# Nanobody substitutions against a bacterial COG1476 protein

The target was a bacterial protein of the COG1476 family of predicted transcriptional regulators.

Target sequence: MPRRPSTTAVPEHPVRAHRKRHRYTQAELADLSGVSRHTVMAIEQGDYAPSVHLALRIARLLGTTVEDLFGAHPDAQTTPSTDQTPGDPR

Starting nanobody, numbered sequentially along the chain: QLQLVETGGGLVKPGGSLRLSCVVSGFTAGRFRMAWVRQAPGKELEWVSSILAVLDEIYYEDSVKGRFTISTDNAKNTLYLQMSSLKPEDTAVYYCARVSYLFTSILYWGQGTQVTVSS

Here is the predicted structure of the unmutated complex.
């Protein structure tokens, strides 16, 4: 049985927020975007990074930008990796 | 409640023009793929044109290209088909529909409006 955090602890993914504002279901947005409903669900859960073309299409459908939907940055890598050492999480 | 109501059909001579209208209730027509389809007597249903207005994606069947124009009016939530240079083979019942983008299937459609092109 999965335990869900309280409603105030988890910010909504921007794709989900914008989708709901336009009153699209996950299935409707998926159809308009040319992908499965599972793919939209995975995007909204943060489990799948869409291709550039898919991100652009979703942004146009939702009347916003790719940056608004996907542009929240975790800390960027501090160095470009030219070091092939496995397990360096930087 | 979703509702699609077609109007504007009628009898017209070859070379004439008609504008079909489809008033949409229950959803915003410009944000979904909308289509005109038609069925002539004794024939199967035929795609005429489709539009996904929010993305400016418009398609026409080859037989109507240059003669028909599909559009939407967001203020009236209405889908149009402007038909020009009408031919007897355009005679059919015309249906307004909301369609699936991926599978080209009709999700909702209206009762249709008759277009008859005859001398």
């Amino acid at each position: 049985m999965p335990r869900r955090p309280s409603t105030t602890a988890v910010p909504e993914h921007p794709v989900r927020a914008h989708r709901k504002r336009h009153r699209y279901t996950q299935a409707e947005l998926a159809d308009l975007s040319g992908v499965s409903r599972h793919t939209v669900m995975a995007i909204e859960q943060g489990d799948y990074a869409p291709s550039v073309h898919l991100a652009l299409r979703i942004a146009r459908l939702l009347g916003t930008t790719v940056e608004d939907l996907f542009g929240a940055h975790p800390d960027a890598q501090t160095t470009p990796s030219t070091d092939q050492t496995p397990g360096d999480p930087r | 409640q979703l509702q699609l109501v077609e109007t504007g059909g009628g009898l017209v001579k070859p070379g004439g023009s008609l504008r079909l209208s489809c008033v949409v209730s229950g959803f915003t027509a410009g944000r979904f793929r909308m289509a005109w389809v038609r069925q002539a007597p004794g024939k199967e249903l035929e795609w005429v044109s489709s539009i996904l207005a929010v993305l400016d994606e418009i398609y026409y069947e080859d037989s109507v290209k240059g003669r028909f124009t599909i559009s939407t009016d967001n203020a009236k939530n209405t889908l149009y088909l402007q038909m020009s240079s009408l031919k007897p083979e355009d005679t059919a019942v015309y249906y307004c529909a909301r369609v699936s983008y991926l599978f080209t299937s009709i999700l909702y459609w209206g009762q249709g409006t008759q277009v008859t092109v005859s001398s």

All structures and effects on binding were computed, and none was measured.

## 1. L55I + S100G

The predicted verdict on L55I + S100G was impaired binding, so the starting design remained the parent. In CDR2, L55 had rested against target R57, R60 and L61, with a backbone hydrogen bond to R60. In CDR3, S100 had hydrogen-bonded to target D31. Isoleucine branches closer to the backbone and glycine lacks the hydroxyl, but the variant could not be placed reliably, and neither substitution could be blamed on this evidence.

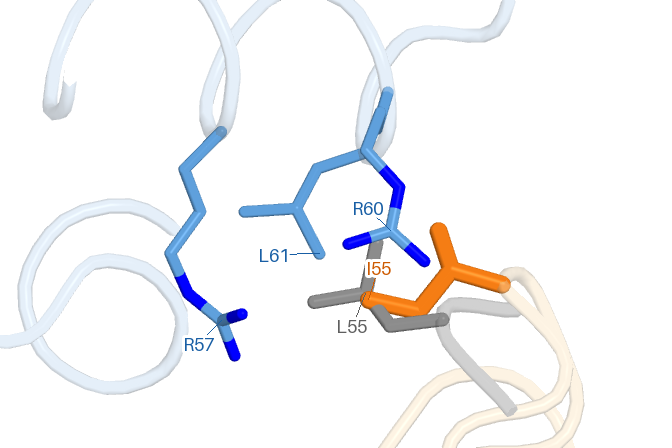
L55I, with the old side chain in gray, the new one in orange, and target R57, R60 and L61 in blue. These views use one predicted model apiece and draw its polar contacts as dashes; the text goes by what most predictions agree on, which may be fewer bonds.

## 2. F103D

F103D brought a large gain in predicted affinity, and this variant became the parent. Neither phenylalanine nor aspartate held a steady contact with the target from this CDR3 position, so the contacts did not explain the gain. Exchanging an aromatic ring for a small charged group may have favored a useful loop conformation.

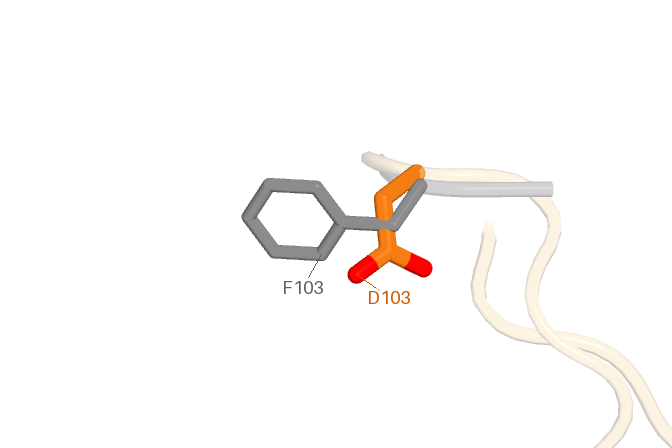
F103D, with no target residue close enough to be drawn.

## 3. R31L

Against the target, R31L was predicted to perform far worse than the parent. In CDR1, R31 had lain against target H22 and Y24 and hydrogen-bonded to both, as well as to the backbone of target L61. Its own backbone also bonded to Y24. The variant had no dependable binding mode, plausibly because the leucine side chain offers nothing to these polar groups.

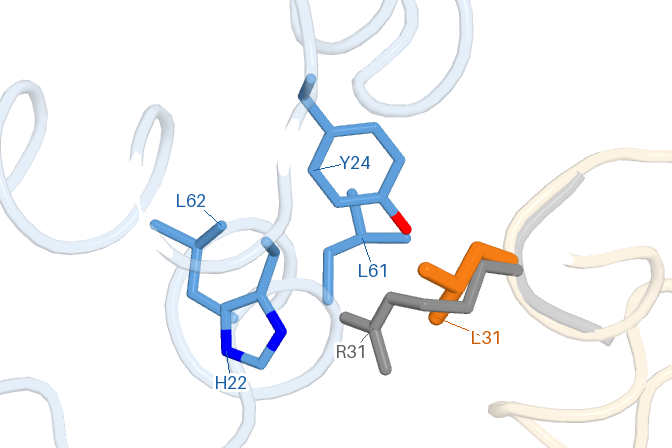
R31L laid onto the parent's pose, with target H22, Y24, L61 and L62.

## 4. L102P

For L102P, the computed verdict was a severely impaired binder. In CDR3, L102 had contacted target D31 and G34 and made a backbone hydrogen bond to D31, whereas proline only grazed D31. Proline has no amide hydrogen and restricts the backbone, either of which could account for the lost bond. Binder R33 also came close to target R57, bringing positive charges together.

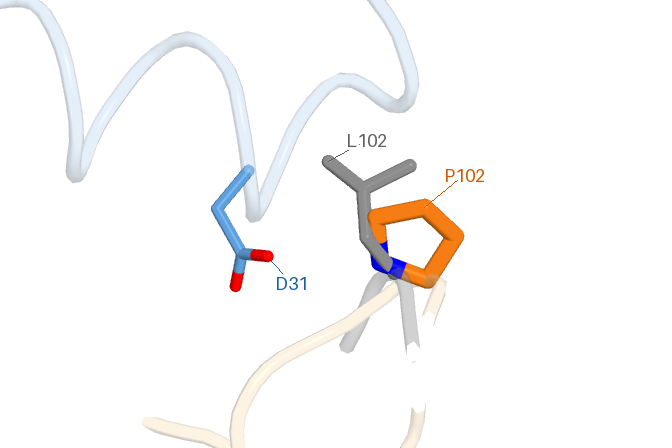
L102P beside target D31, with the parent laid onto the variant's pose.

## 5. E57W + L102W

With E57W + L102W, much of the predicted affinity was lost. The pair removed the salt bridge between CDR2 residue E57 and target R57, and put a bulky indole where binder L102 had met target D31 and G34. Lost charge pairing and crowding were both possible causes, but the modelled complex was uncertain and the substitutions could not be judged separately.

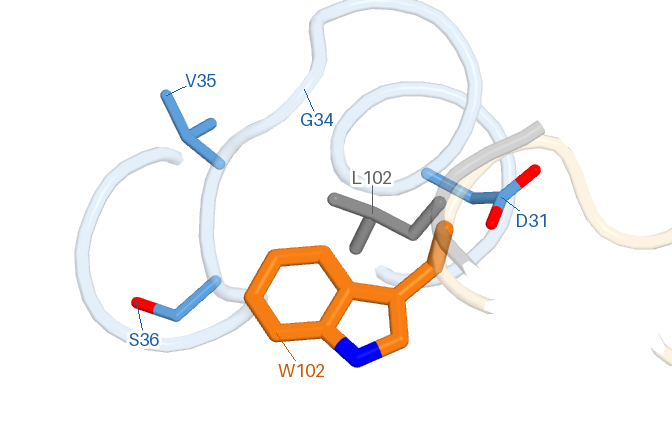
L102W laid onto the parent's pose, with target D31, G34, V35 and S36.

## 6. L52Q

The L52Q variant performed far worse than the parent in the prediction. L52, in CDR2, had made a leucine-to-leucine contact with L32 on a target helix. No trustworthy pose emerged for glutamine. A likely reason was the cost of stripping water from an amide to set it against a nonpolar side chain.

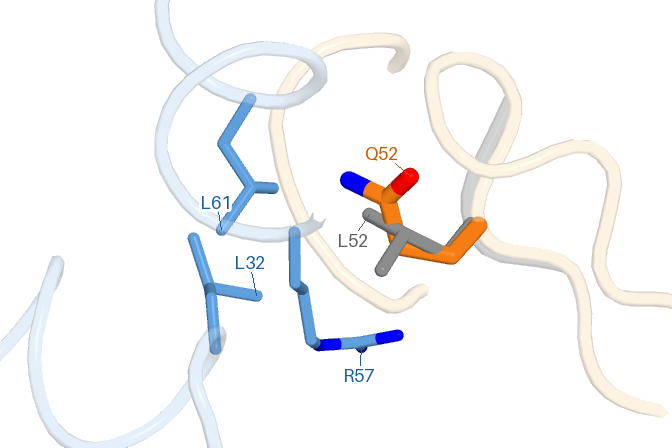
L52Q laid onto the parent's pose, with target L32, R57 and L61.

## 7. S100N

S100N came out as a much poorer predicted binder. Serine had hydrogen-bonded to target D31, but asparagine made only glancing contact, and binder R31 also lost a hydrogen bond to target Y24. Asparagine can donate hydrogen bonds too, so its extra bulk and different geometry were the probable trouble, with effects reaching CDR1.

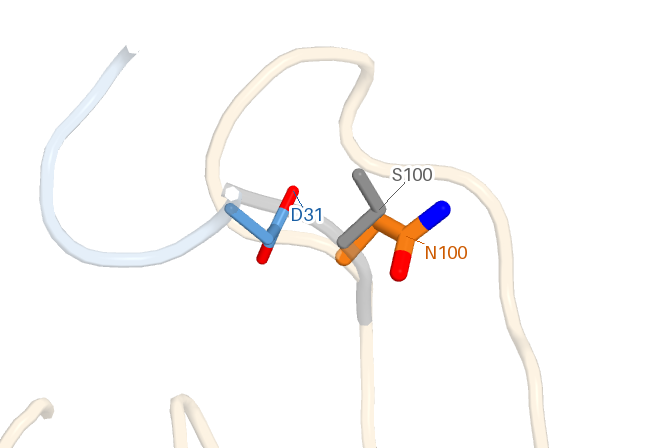
S100N beside target D31.

## 8. E57Y

As a result of E57Y, predicted affinity fell sharply. The salt bridge to target R57 disappeared, and tyrosine merely brushed target R57 and R60. Binder V54 gained a contact with target L61, evidently too little to compensate. A neutral ring seemed a poor replacement for a carboxylate beside these arginines.

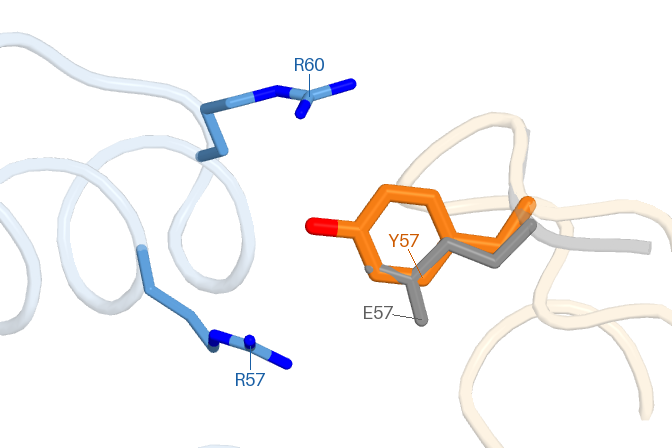
E57Y beside target R57 and R60.

## 9. L102M

L102M was predicted to outperform the parent and was carried forward alongside F103D. Methionine kept the backbone hydrogen bond to target D31 and the contacts with D31 and G34, and also reached target V35. Its flexible, unbranched chain may have fitted this target loop more comfortably than leucine did.

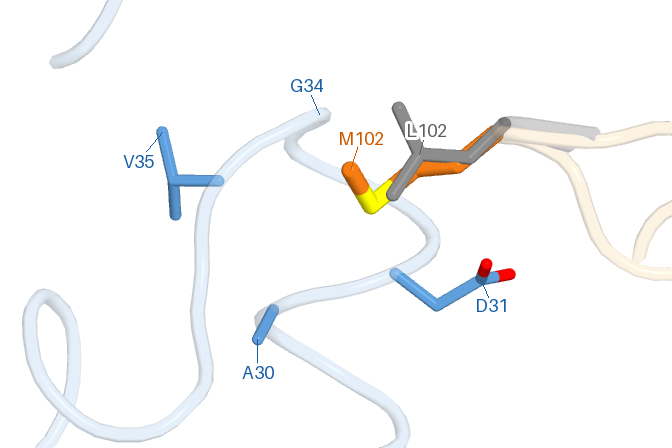
L102M with target A30, D31, G34 and V35, the parent laid onto the variant's pose.

## 10. F32I

The call on F32I was a large impairment of predicted binding. In CDR1, the F32 ring had sat against target Y24, E28 and L32, and the variant could not be positioned with confidence. Isoleucine is also hydrophobic, which suggested that the ring's reach and flat shape mattered.

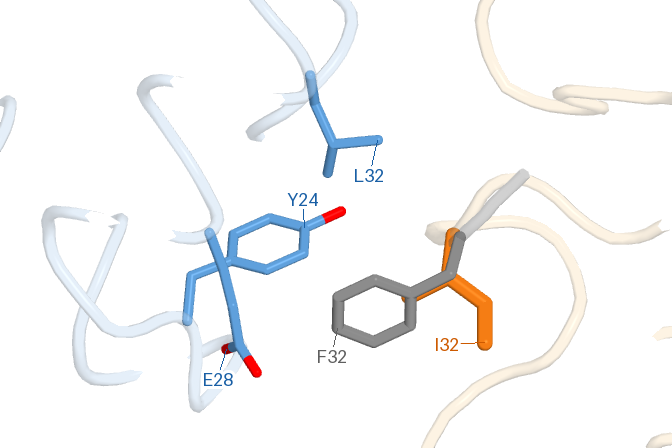
F32I with target Y24, E28 and L32.

## 11. R33L + T104K

R33L + T104K raised predicted affinity, and both substitutions passed into the parent. Binder R33 had lightly touched target L32 and P89, while leucine kept only the faint contact with L32. In CDR3, T104 had leaned on target P89, while lysine found no steady partner.

These contacts did not explain the gain. Removing R33 might have eased repulsion from target R57, which it had approached in some earlier models, but neither substitution was tested alone.

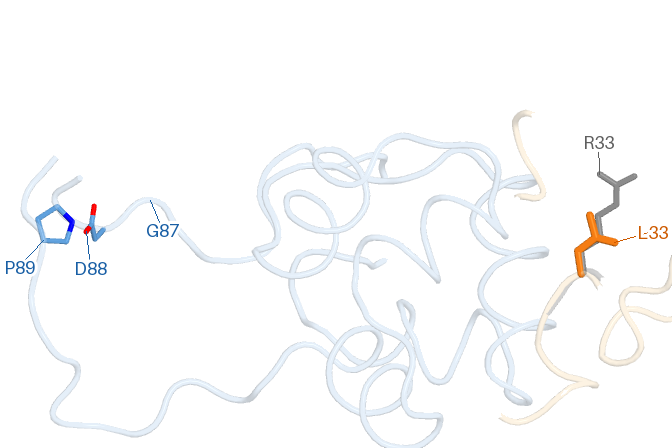
R33L with target G87, D88 and P89.

## 12. F32V

Against the target, F32V was expected to do worse than the parent. Where phenylalanine had spanned target Y24, E28 and L32, valine lost E28 and scarcely reached the others. As with isoleucine, a smaller branched side chain apparently could not cover the same surface.

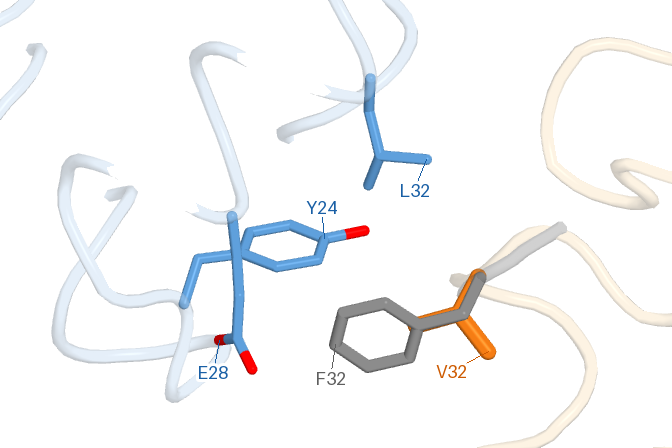
F32V with target Y24, E28 and L32.

## 13. R31Q

R31Q was computed to be a roughly equivalent binder, and the parent kept its arginine. Glutamine preserved the contact and backbone hydrogen bond with target Y24 and bonded to the backbone of target H22, although arginine's other bonds were gone. Set beside R31L, this suggested that the position needed hydrogen-bonding ability more than positive charge.

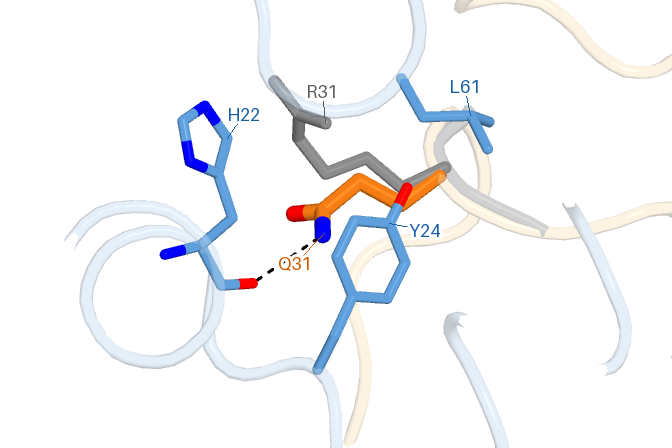
R31Q with target H22, Y24 and L61.

## 14. L55E + Y101W

L55E + Y101W caused a large loss of predicted affinity and left the pose unresolved. Binder L55 had lain along target R57, R60 and L61. In CDR3, Y101 had contacted target D31, L32 and R57, hydrogen-bonding to R57 and, through its backbone, to D31. Glutamate sacrifices nonpolar surface, however attractive the nearby arginines, and tryptophan is larger than tyrosine and lacks its hydroxyl. Either could have been responsible.

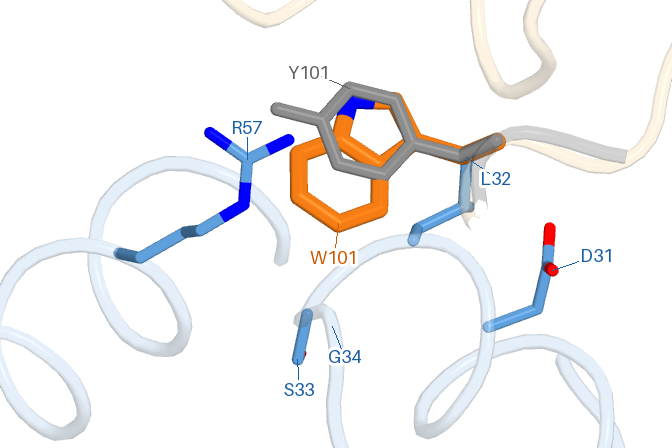
Y101W laid onto the parent's pose, with target D31, L32, S33, G34 and R57.

## 15. S100G

S100G was predicted to perform on par with the parent and was not carried forward. Glycine gave up the hydrogen bond to target D31 and retained only marginal contact. That bond therefore looked dispensable here, consistent with asparagine having failed through bulk. The result also cast suspicion on L55I in the first variant, although that was made on a different parent.

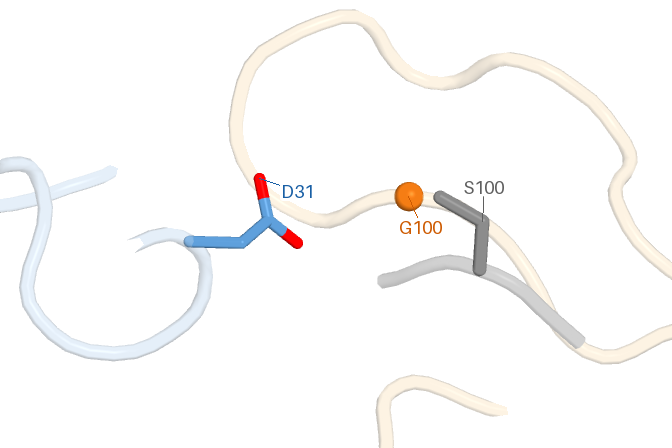
S100G beside target D31.

## 16. F32Y

For F32Y, the predicted verdict was essentially unchanged binding, and phenylalanine stayed. Tyrosine remained against target Y24 and E28 and added a hydrogen bond to E28, but lost the contact with target L32. These changes may have offset each other. Together with isoleucine and valine, the result pointed to a preference for an aromatic ring.

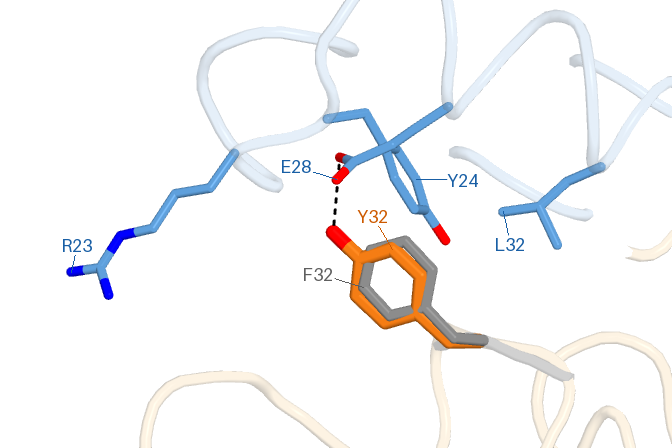
F32Y with target R23, Y24, E28 and L32.

## 17. E57Q

E57Q lowered predicted affinity, so the parent was retained. The salt bridge to target R57 dwindled to a slight touch. Because glutamine has nearly the shape of glutamate without its charge, this was the clearest sign that the charge itself contributed.

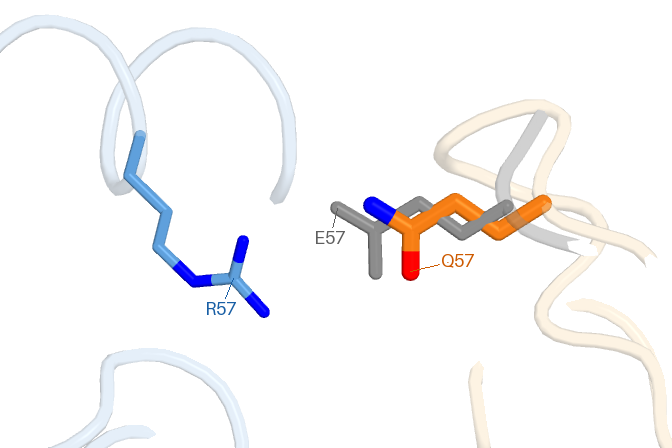
E57Q beside target R57.

## The best design and what the predictions favored

The best design carried R33L + L102M + F103D + T104K. Its interface was modelled with confidence, and it was predicted to bind far better than the start.

Final sequence: QLQLVETGGGLVKPGGSLRLSCVVSGFTAGRFLMAWVRQAPGKELEWVSSILAVLDEIYYEDSVKGRFTISTDNAKNTLYLQMSSLKPEDTAVYYCARVSYMDKSILYWGQGTQVTVSS

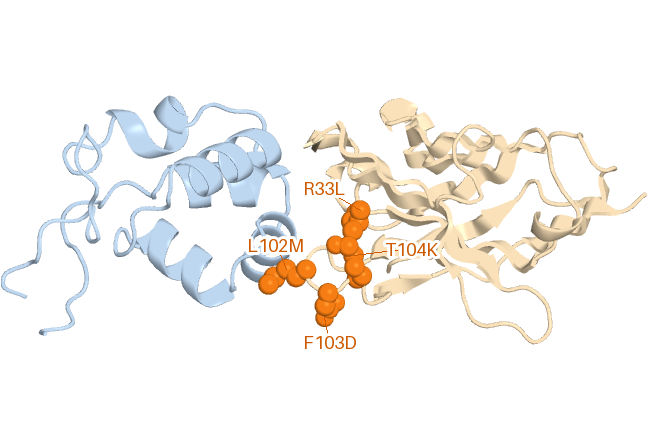
The whole final complex, with the target in pale blue, the binder in pale orange and the side chains that differ from the start as orange spheres.

In CDR1, the predictions favored arginine or glutamine at position 31, hydrogen-bonding around target H22 and Y24, and phenylalanine or tyrosine at 32, against target Y24 and E28. In CDR2, they favored a negative charge at 57 opposite target R57 and a hydrophobic leucine at 52 against target L32. Binder V54 and L55 covered target L61, though L55 was only ever changed alongside another residue.

CDR3 held target D31 through the backbones of Y101 and M102. The models preferred a small residue at 100, methionine at 102 and, away from any steady contact, aspartate over phenylalanine at 103. Binder Y101 also bonded to target R57, and binder R98 formed a salt bridge with target E28, but neither contribution was isolated. Binder L33 and K104 were supported only as a pair.

The predictions argued against aliphatic replacements at binder positions 31 and 32, a polar amide at 52, loss of the charge at 57, added bulk at 100 and proline at 102.